# Substitutions in a minibinder against a *Streptomyces* cupin domain-containing protein

The target is a cupin domain-containing protein from *Streptomyces*.

Target sequence: MTVRCQSNDRAVQSNVPAGKDGDQVAETAAALRTVAHNVRAARVRAGLTLEELSRRAQVSKGALVGLEKAQGNPNLATLVRLADTLGISVSALMQGPPEGRVRVVSAEAVAPLWTGERGSEARLMLTTSGPAPVEVWRWRLEPGEEYASHPHQGGVVETVSVTSGRMTLIVDGTEHILEAGRTATFDGDTPHTYRGSGSEPCHLIMTVHLPPGPAPAS

Starting binder sequence: MKEEYEKVRKLMEKEKKEIEKMRKEGMSVEEIAEKLDESLPKIFEEFEKIFDSNGFKDPKNYNRMIKEFYQFLKFLLKQLDKVKKEER

Every structure and binding effect described here was computed, not measured, and would need to be confirmed by experiment.

## Asp37Glu/Phe44Tyr

Asp37 and Phe44 both sit on the binder's helix 2. Changing them to Glu and Tyr came out behind in the prediction, so the starting sequence remained the working design. Neither version was placed reliably on the target, which leaves no trustworthy contacts to explain the result. Asp37Glu lengthens an acidic side chain, while Phe44Tyr adds a hydroxyl to an aromatic ring.

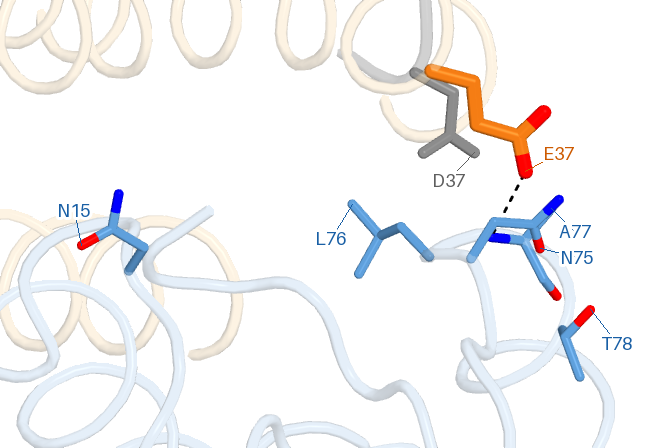
Asp37Glu in close-up, with the old side chain in gray, the new one in orange and target residues including Asn15, Asn75, Leu76 and Ala77 in blue. Dashes in these pictures mark polar contacts in a single prediction; the discussion ignores those that don't recur across predictions.

## Lys60Leu/Leu73Glu

Here the substitutions fell on helix 3: Lys60 became Leu and Leu73 became Glu. The variant was predicted to bind worse and was set aside. One position lost a positive charge and the other swapped a greasy side chain for an acidic one. Again neither model gave a dependable placement, so the cause stays open.

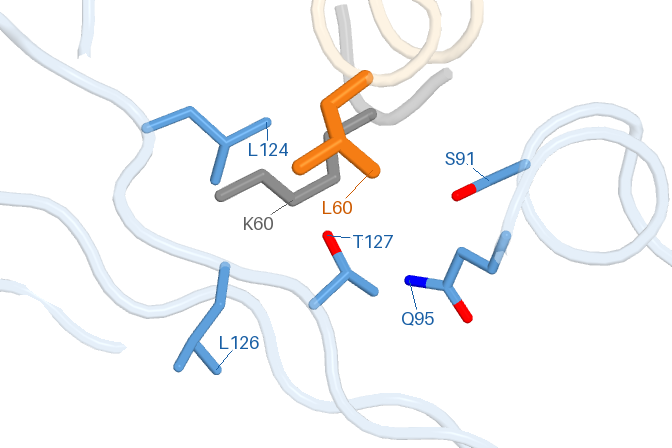
Lys60Leu in close-up, with the old binder laid onto the new pose and target residues including Ser91, Gln95, Leu124 and Thr127.

## Asp37Met

Asp37 was changed again, this time alone and to Met, which is uncharged and nonpolar. By the model, the variant was less likely to bind, and Asp37 stayed. Without a reliable pose before or after, the contacts cannot say why.

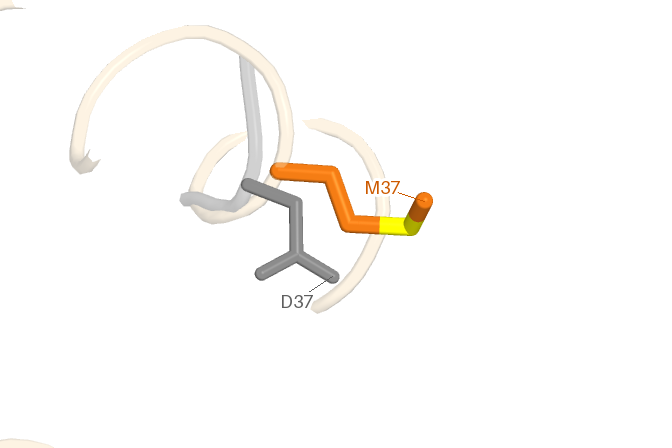
Asp37Met in close-up, with the old binder laid onto the new pose and no target residue close enough to be drawn.

## Phe51Arg/Lys84Tyr

This variant replaced Phe51, near the end of helix 2, with Arg, and Lys84, near the end of helix 3, with Tyr. Its predicted binding was about level with that of the working design, and it was not carried forward. In the new model, Arg51 only grazed the target's Gln24, while Tyr84 lay against the target's Asp84, Ile88 and Ser89. The starting design offered no dependable contacts for comparison.

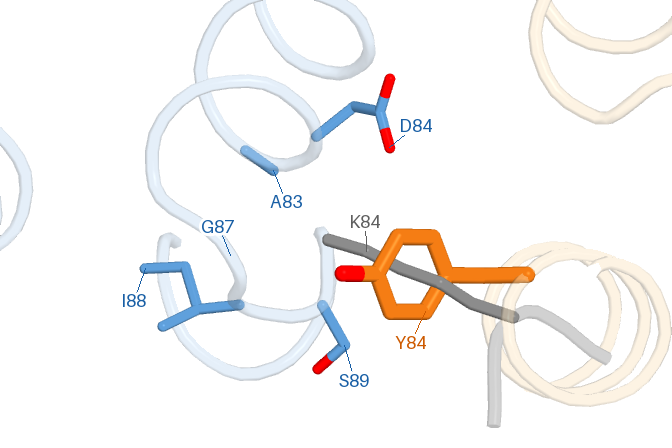
Lys84Tyr in close-up, with target residues including Asp84, Ile88 and Ser89.

## Asp52Glu/Phe56Gly

Asp52 is on helix 2, and Phe56 is in the loop leading to helix 3. With Glu and Gly in their places, the modelled interaction got stronger, and the variant became the working design. The binder now had a usable placement, yet neither new residue did much in it: Glu52 held no lasting contact and Gly56 only brushed the target's Trp114. The contacts therefore do not explain the gain, nor do they show which substitution mattered.

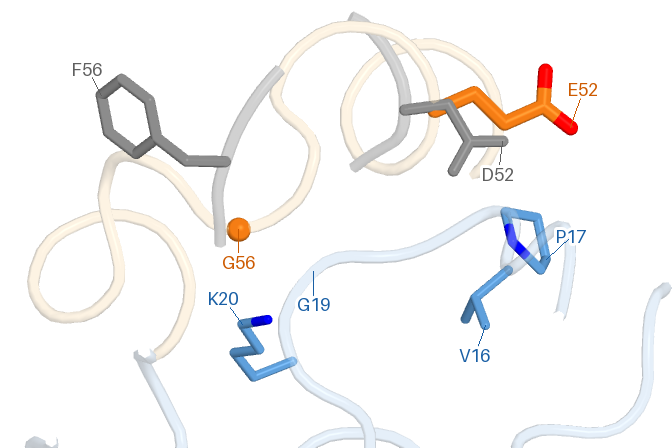
Phe56Gly and Asp52Glu in close-up, with the old binder laid onto the new pose and target residues Val16, Pro17, Gly19 and Lys20.

## Glu20Gln/Leu77Ile

Glu20 on helix 1 became Gln, and Leu77 on helix 3 became Ile. The prediction barely moved, and the working design was kept. Residue 20 had no steady contact in either version. Leu77 had been packed against the target's Val90, Ser91 and Met94, and Ile77 filled the same place, plausibly because it is similar in size and equally nonpolar. The pose did shift: Glu30 gained contact with the target's Arg81, while Leu40 lost Leu76 and Asp58 lost His150.

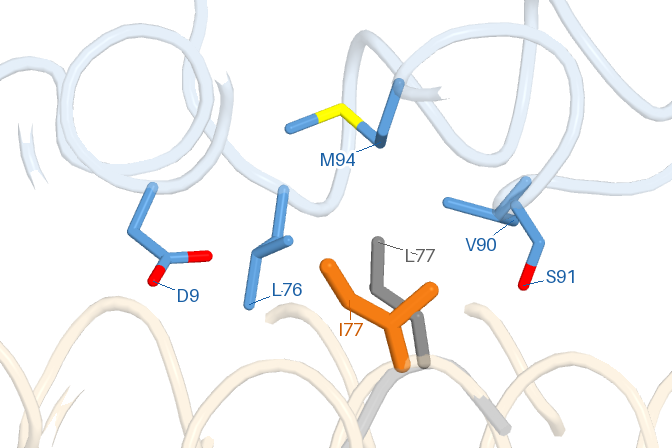
Leu77Ile in close-up, with target residues including Leu76, Val90, Ser91 and Met94.

## Glu48Leu/Pro59Gln

Glu48, on helix 2, was changed to Leu, and Pro59, at the start of helix 3, to Gln. The variant was predicted to bind far worse and was dropped. Glu48 had made no steady contact, but Pro59 had nestled among the target's Leu113, Trp114, Trp137 and Tyr147. With the pair in place, the model no longer found a reliable pose. A polar Gln may suit that largely aromatic pocket poorly, though the effect of Glu48Leu cannot be separated out.

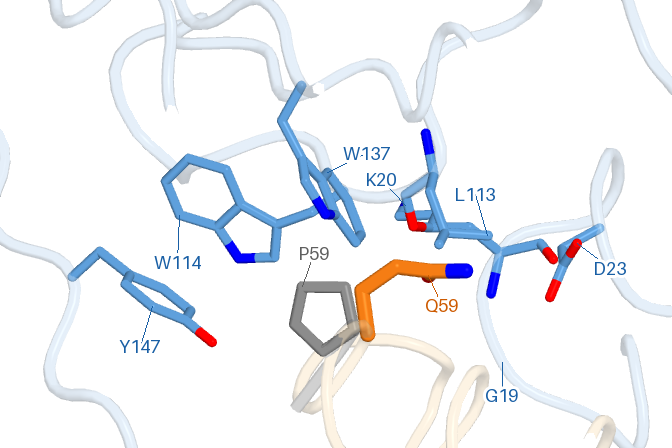
Pro59Gln in close-up, with the variant laid onto the earlier design's pose and target residues including Leu113, Trp114, Trp137 and Tyr147.

## Phe44Tyr

Phe44Tyr was now tried without a partner. It was predicted to strengthen binding and was carried forward. Phe44 had held no steady contact; Tyr44 lightly touched the target's Met1, Thr2 and Val3. The pose also shifted, bringing Lys67 of the binder against the target's Glu27, into a hydrogen bond with Thr127 and into a salt bridge with Glu135. These new polar contacts may account for more of the gain than the light touch of Tyr44 itself.

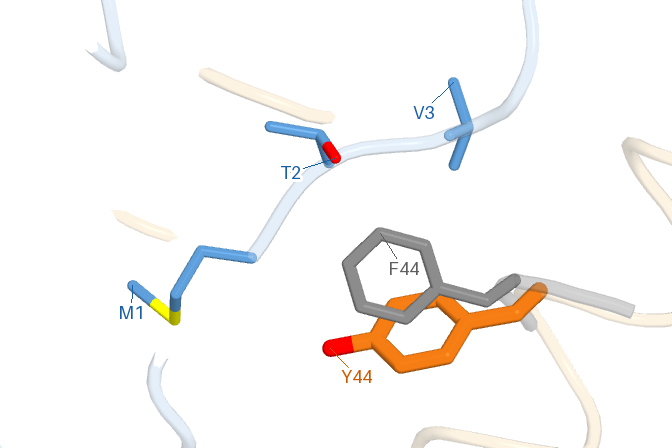
Phe44Tyr in close-up, with target residues Met1, Thr2 and Val3.

## Glu30Leu/Asn63Ala

Glu30 lies on helix 2 and Asn63 on helix 3. Replaced by Leu and Ala, they gave a variant that came out ahead in the prediction and became the working design. Glu30 had merely grazed Arg81 of the target, whereas Leu30 packed on both Ala77 and Arg81. Ala63 kept its contact with Trp137 but gave up Leu113 and a hydrogen bond to Glu135. Elsewhere, Glu34 formed a salt bridge with Arg81, while Lys67 lost its polar bonds to Thr127 and Glu135. Added nonpolar contact at position 30 is a plausible contributor, but the two substitutions were not tested apart.

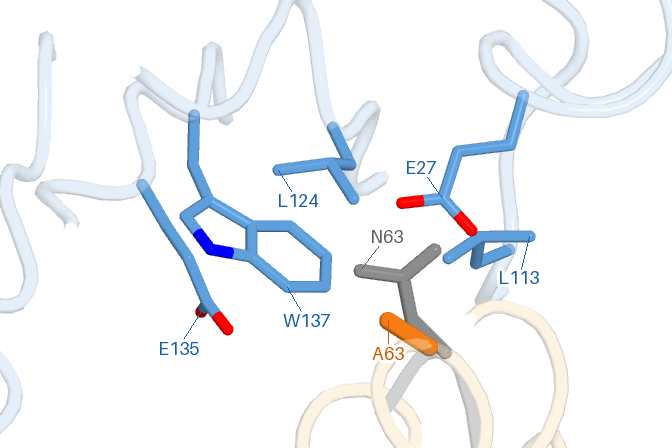
Asn63Ala in close-up, with target residues including Leu113, Glu135 and Trp137.

## Pro59Val

Position 59 was revisited with Val alone. The predicted binding was essentially unchanged, and Pro59 stayed. Val59 held on to Leu113, Trp114, Trp137 and Tyr147, added Trp139, and made a backbone hydrogen bond to Tyr147. Like Pro, Val is compact and nonpolar, which probably explains why the pocket accepted it. The extra contacts brought no predicted benefit.

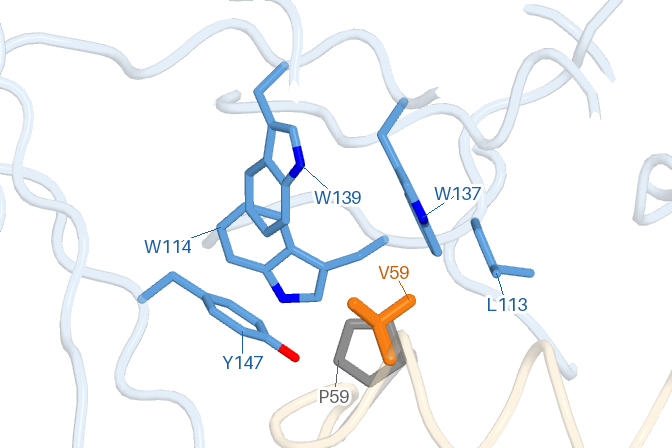
Pro59Val in close-up, with target residues Leu113, Trp114, Trp137, Trp139 and Tyr147.

## Lys57Asp/Lys67Arg

Lys57, in the loop before helix 3, became Asp; Lys67, on helix 3, became Arg. By the model, this variant was more likely to bind, and it was carried forward. Lys57 had only skimmed Trp114, Tyr147, Ala148 and His150. Asp57 formed a side-chain hydrogen bond to Trp114, and its backbone bonded to Tyr147 and His150. Arg67 still made only light contact, now reaching Thr127 and Leu210 as well as Glu27 and Pro133. The hydrogen bonds at Asp57 are the clearest possible reason, though the pair was tested only together.

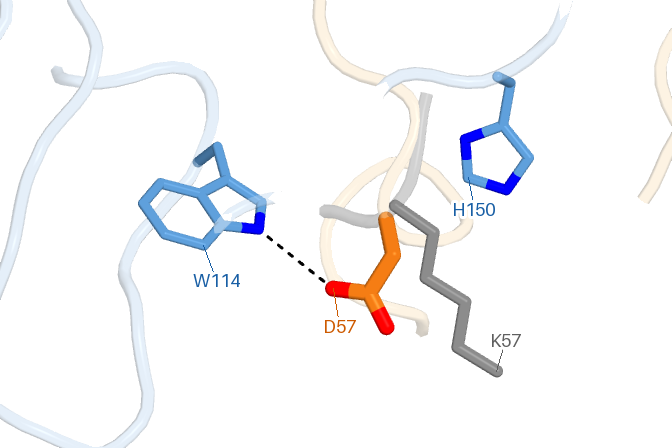
Lys57Asp in close-up, with target residues Trp114 and His150.

## Asn54Ala/Lys74Gln

Asn54 is in the loop between helices 2 and 3, and Lys74 is on helix 3. With Ala and Gln there, the modelled interaction got weaker, and the variant was not kept. Asn54 had packed on Trp114 while its side chain bonded to the backbone of Thr115; Ala54 had no steady contact. Gln74 touched Met94 more lightly than Lys74 had. The pose shifted too, costing Asp57 its bond to Trp114. Ala cannot replace the side-chain hydrogen bond of Asn, a likely part of the loss.

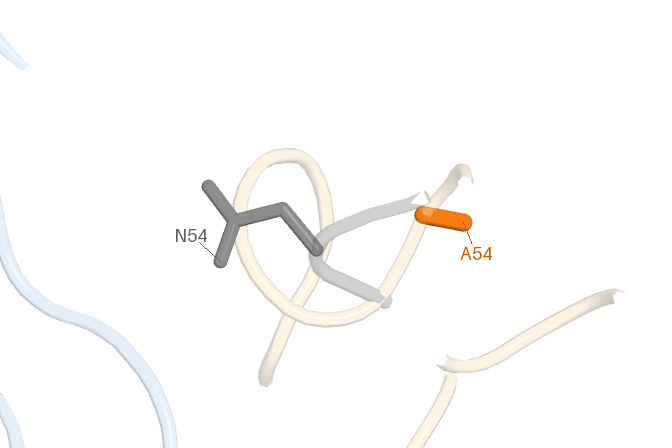
Asn54Ala in close-up, with the old binder laid onto the new pose and no target residue close enough to be drawn.

## Pro59Val/Tyr70Glu

Pro59Val returned, now joined by Tyr70Glu on helix 3. The variant was predicted to bind worse, so both original residues stayed. Val59 again settled among the aromatic residues. Tyr70, however, had packed on the target's Glu27, Thr28 and Ala31 and hydrogen-bonded to Thr28; Glu70 instead put a second negative charge near Glu27. That repulsion is the likelier cause, since Pro59Val alone had made little difference in a closely related design. Asp58 gained contacts with Ser149 and His150, but Asp57 lost its bond to Trp114.

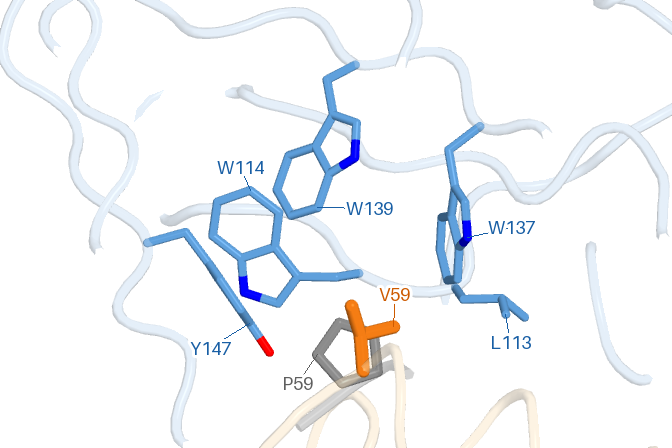
Pro59Val in close-up, in the variant that also carries Tyr70Glu, with target residues Leu113, Trp114, Trp137, Trp139 and Tyr147.

## Leu30Glu/Leu36Val

This variant put Glu back at position 30 and trimmed Leu36, also on helix 2, to Val. It fell behind the working design in the prediction and was rejected. Leu30 had packed on Ala77, Val80 and Arg81, while Glu30 kept no steady contact. Val36 still rested on Leu76. The salt bridge between Glu34 and Arg81 also disappeared. Losing nonpolar contact at position 30 is the plainest explanation, although Leu36Val may have contributed.

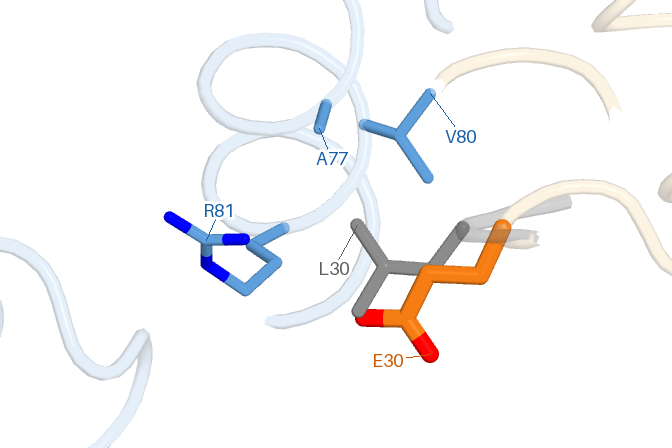
Leu30Glu in close-up, with target residues Ala77, Val80 and Arg81.

## Lys60Gly/Lys78Met

Both substitutions were on helix 3, and together they left predicted binding about where it was; the working design stood. This is surprising. Lys60 had packed on Trp137, His152 and Met206, hydrogen-bonded to Ser149, His152, His192 and Tyr194, and formed a salt bridge with Glu158. Gly60 just grazed Trp137. Residue 78 touched Ser91 lightly either way. The contacts do not explain why so large a loss cost so little.

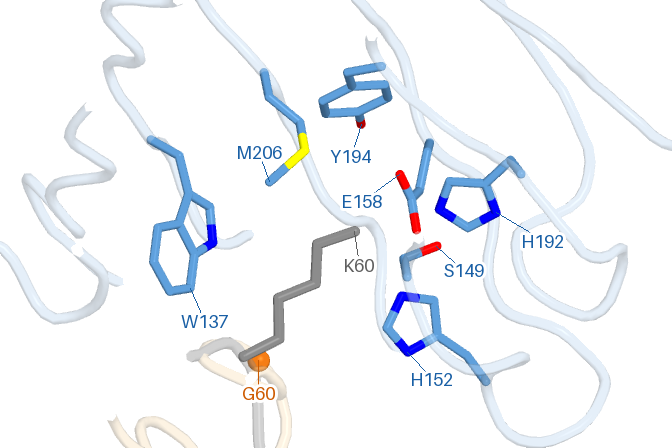
Lys60Gly in close-up, with target residues including Trp137, His152, Glu158, His192 and Tyr194.

## Leu40Pro/Leu80Val

Leu40 sits within helix 2 and Leu80 on helix 3. Changed to Pro and Val, they were predicted to weaken binding, and the working design was retained. Leu40 had packed on Leu76, but Pro40 made no steady contact. Val80 kept the same light touch on the target's Val80 and Val90. The pose shifted, and Asn54 and Asp57 lost hydrogen bonds to the Trp114–Thr115 strand. Pro tends to disrupt helices, which may be part of the cause.

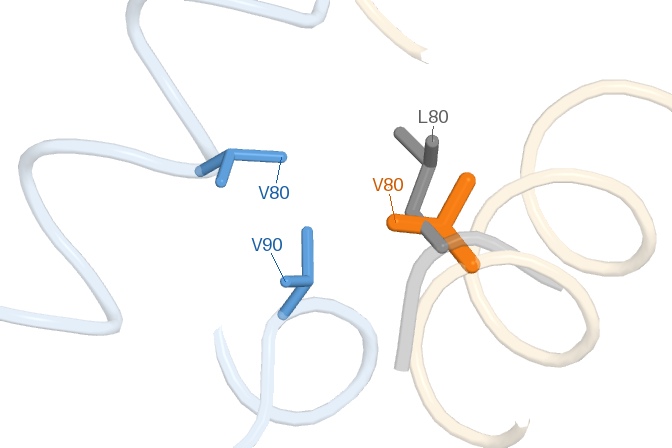
Leu80Val in close-up, with target residues Val80 and Val90.

## Ala33Tyr/Glu68Leu

Ala33 on helix 2 became Tyr, and Glu68 on helix 3 became Leu. The variant came out far behind in the prediction and was discarded. Ala33 had fitted against Leu76 and Ala77; Tyr33 packed on Val80 instead. Leu68 moved from a light touch on Pro216 to firmer contact with Pro214. As the pose shifted, Val29 lost Val80, Leu30 lost Ala77, and Asn54 lost its bond to Thr115. The bulk of Tyr may have crowded helix 2 away from the target, but the pair leaves that unproven.

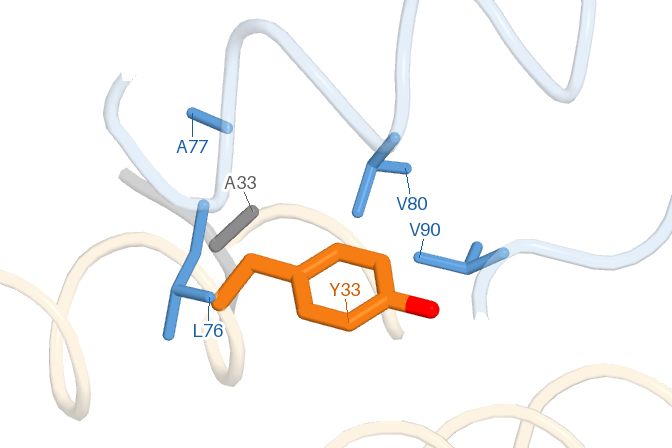
Ala33Tyr in close-up, with target residues Leu76, Ala77, Val80 and Val90.

## Ala63Val/Leu77Tyr

On helix 3, Ala63 was enlarged to Val and Leu77 to Tyr. The model predicted much weaker binding, and the variant was not adopted. Val63 kept Trp137 and added Leu124; Tyr77 kept Val90 and Met94, gained Leu76 and lost Ser91. Meanwhile, Asn54 lost its bond to Thr115, and Asp57 lost those to Trp114 and His150. Extra bulk may have disturbed the neighboring loop, but neither substitution can be singled out.

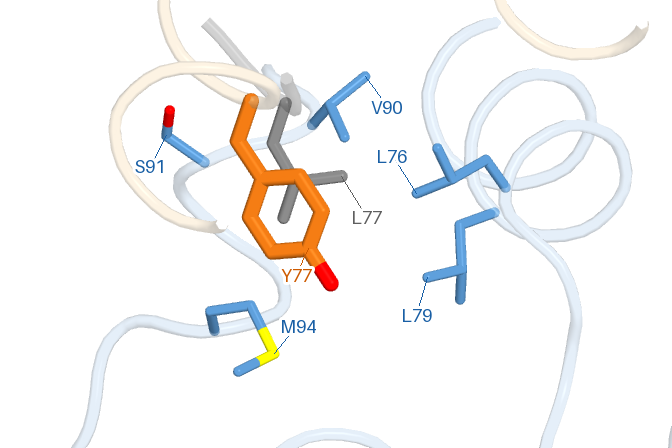
Leu77Tyr in close-up, with target residues including Leu76, Val90, Ser91 and Met94.

## The final design

The overall best was the working design carried forward from Lys57Asp/Lys67Arg. It differs from the start by Glu30Leu, Phe44Tyr, Asp52Glu, Phe56Gly, Lys57Asp, Asn63Ala and Lys67Arg, and is predicted to bind far better than the starting sequence.

Final binder sequence: MKEEYEKVRKLMEKEKKEIEKMRKEGMSVLEIAEKLDESLPKIYEEFEKIFESNGGDDPKNYARMIREFYQFLKFLLKQLDKVKKEER

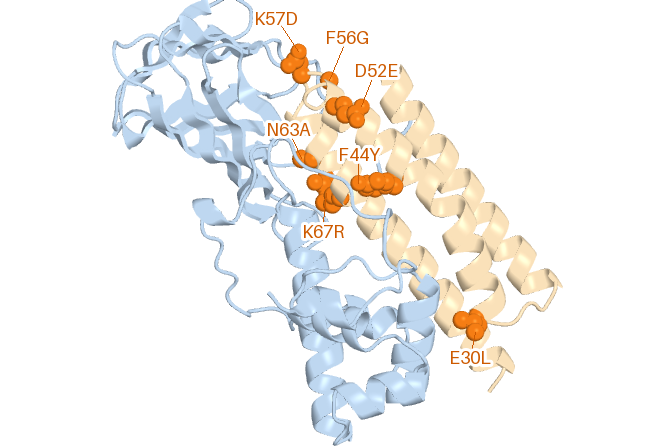
The whole final complex, with the target in pale blue, the binder in pale orange and the side chains that differ from the start shown as orange spheres.

## What this target wants from a binder

The predictions favor a nonpolar face on helix 2, set against the target helix containing Leu76, Ala77 and Val80. Leu suits position 30 and seems to suit position 40, while position 33 appears to want something as small as Ala. Avoid Glu at 30, and be wary of Pro at 40 or Tyr at 33, though each of these was tested with a partner. Tyr is favored at 44, where it helped on its own and finally packed on Ser14, Asn15 and Val16.

In the loop, side chains that can hydrogen-bond look useful: Asn at 54 and Asp at 57, beside Trp114 and Thr115. At the start of helix 3, position 59 calls for a compact nonpolar residue, either Pro or Val; Gln is doubtful among the aromatic residues there.

Farther along helix 3, Tyr at 70 is favored near Glu27, where an added negative charge is best avoided. Position 77 accepts Leu or Ile against Val90 and Met94, while bulk at 63 and 77 together looks costly. Lys60 makes many polar contacts, yet the model hardly penalized their loss, a reminder that a rich set of contacts does not guarantee a large predicted effect.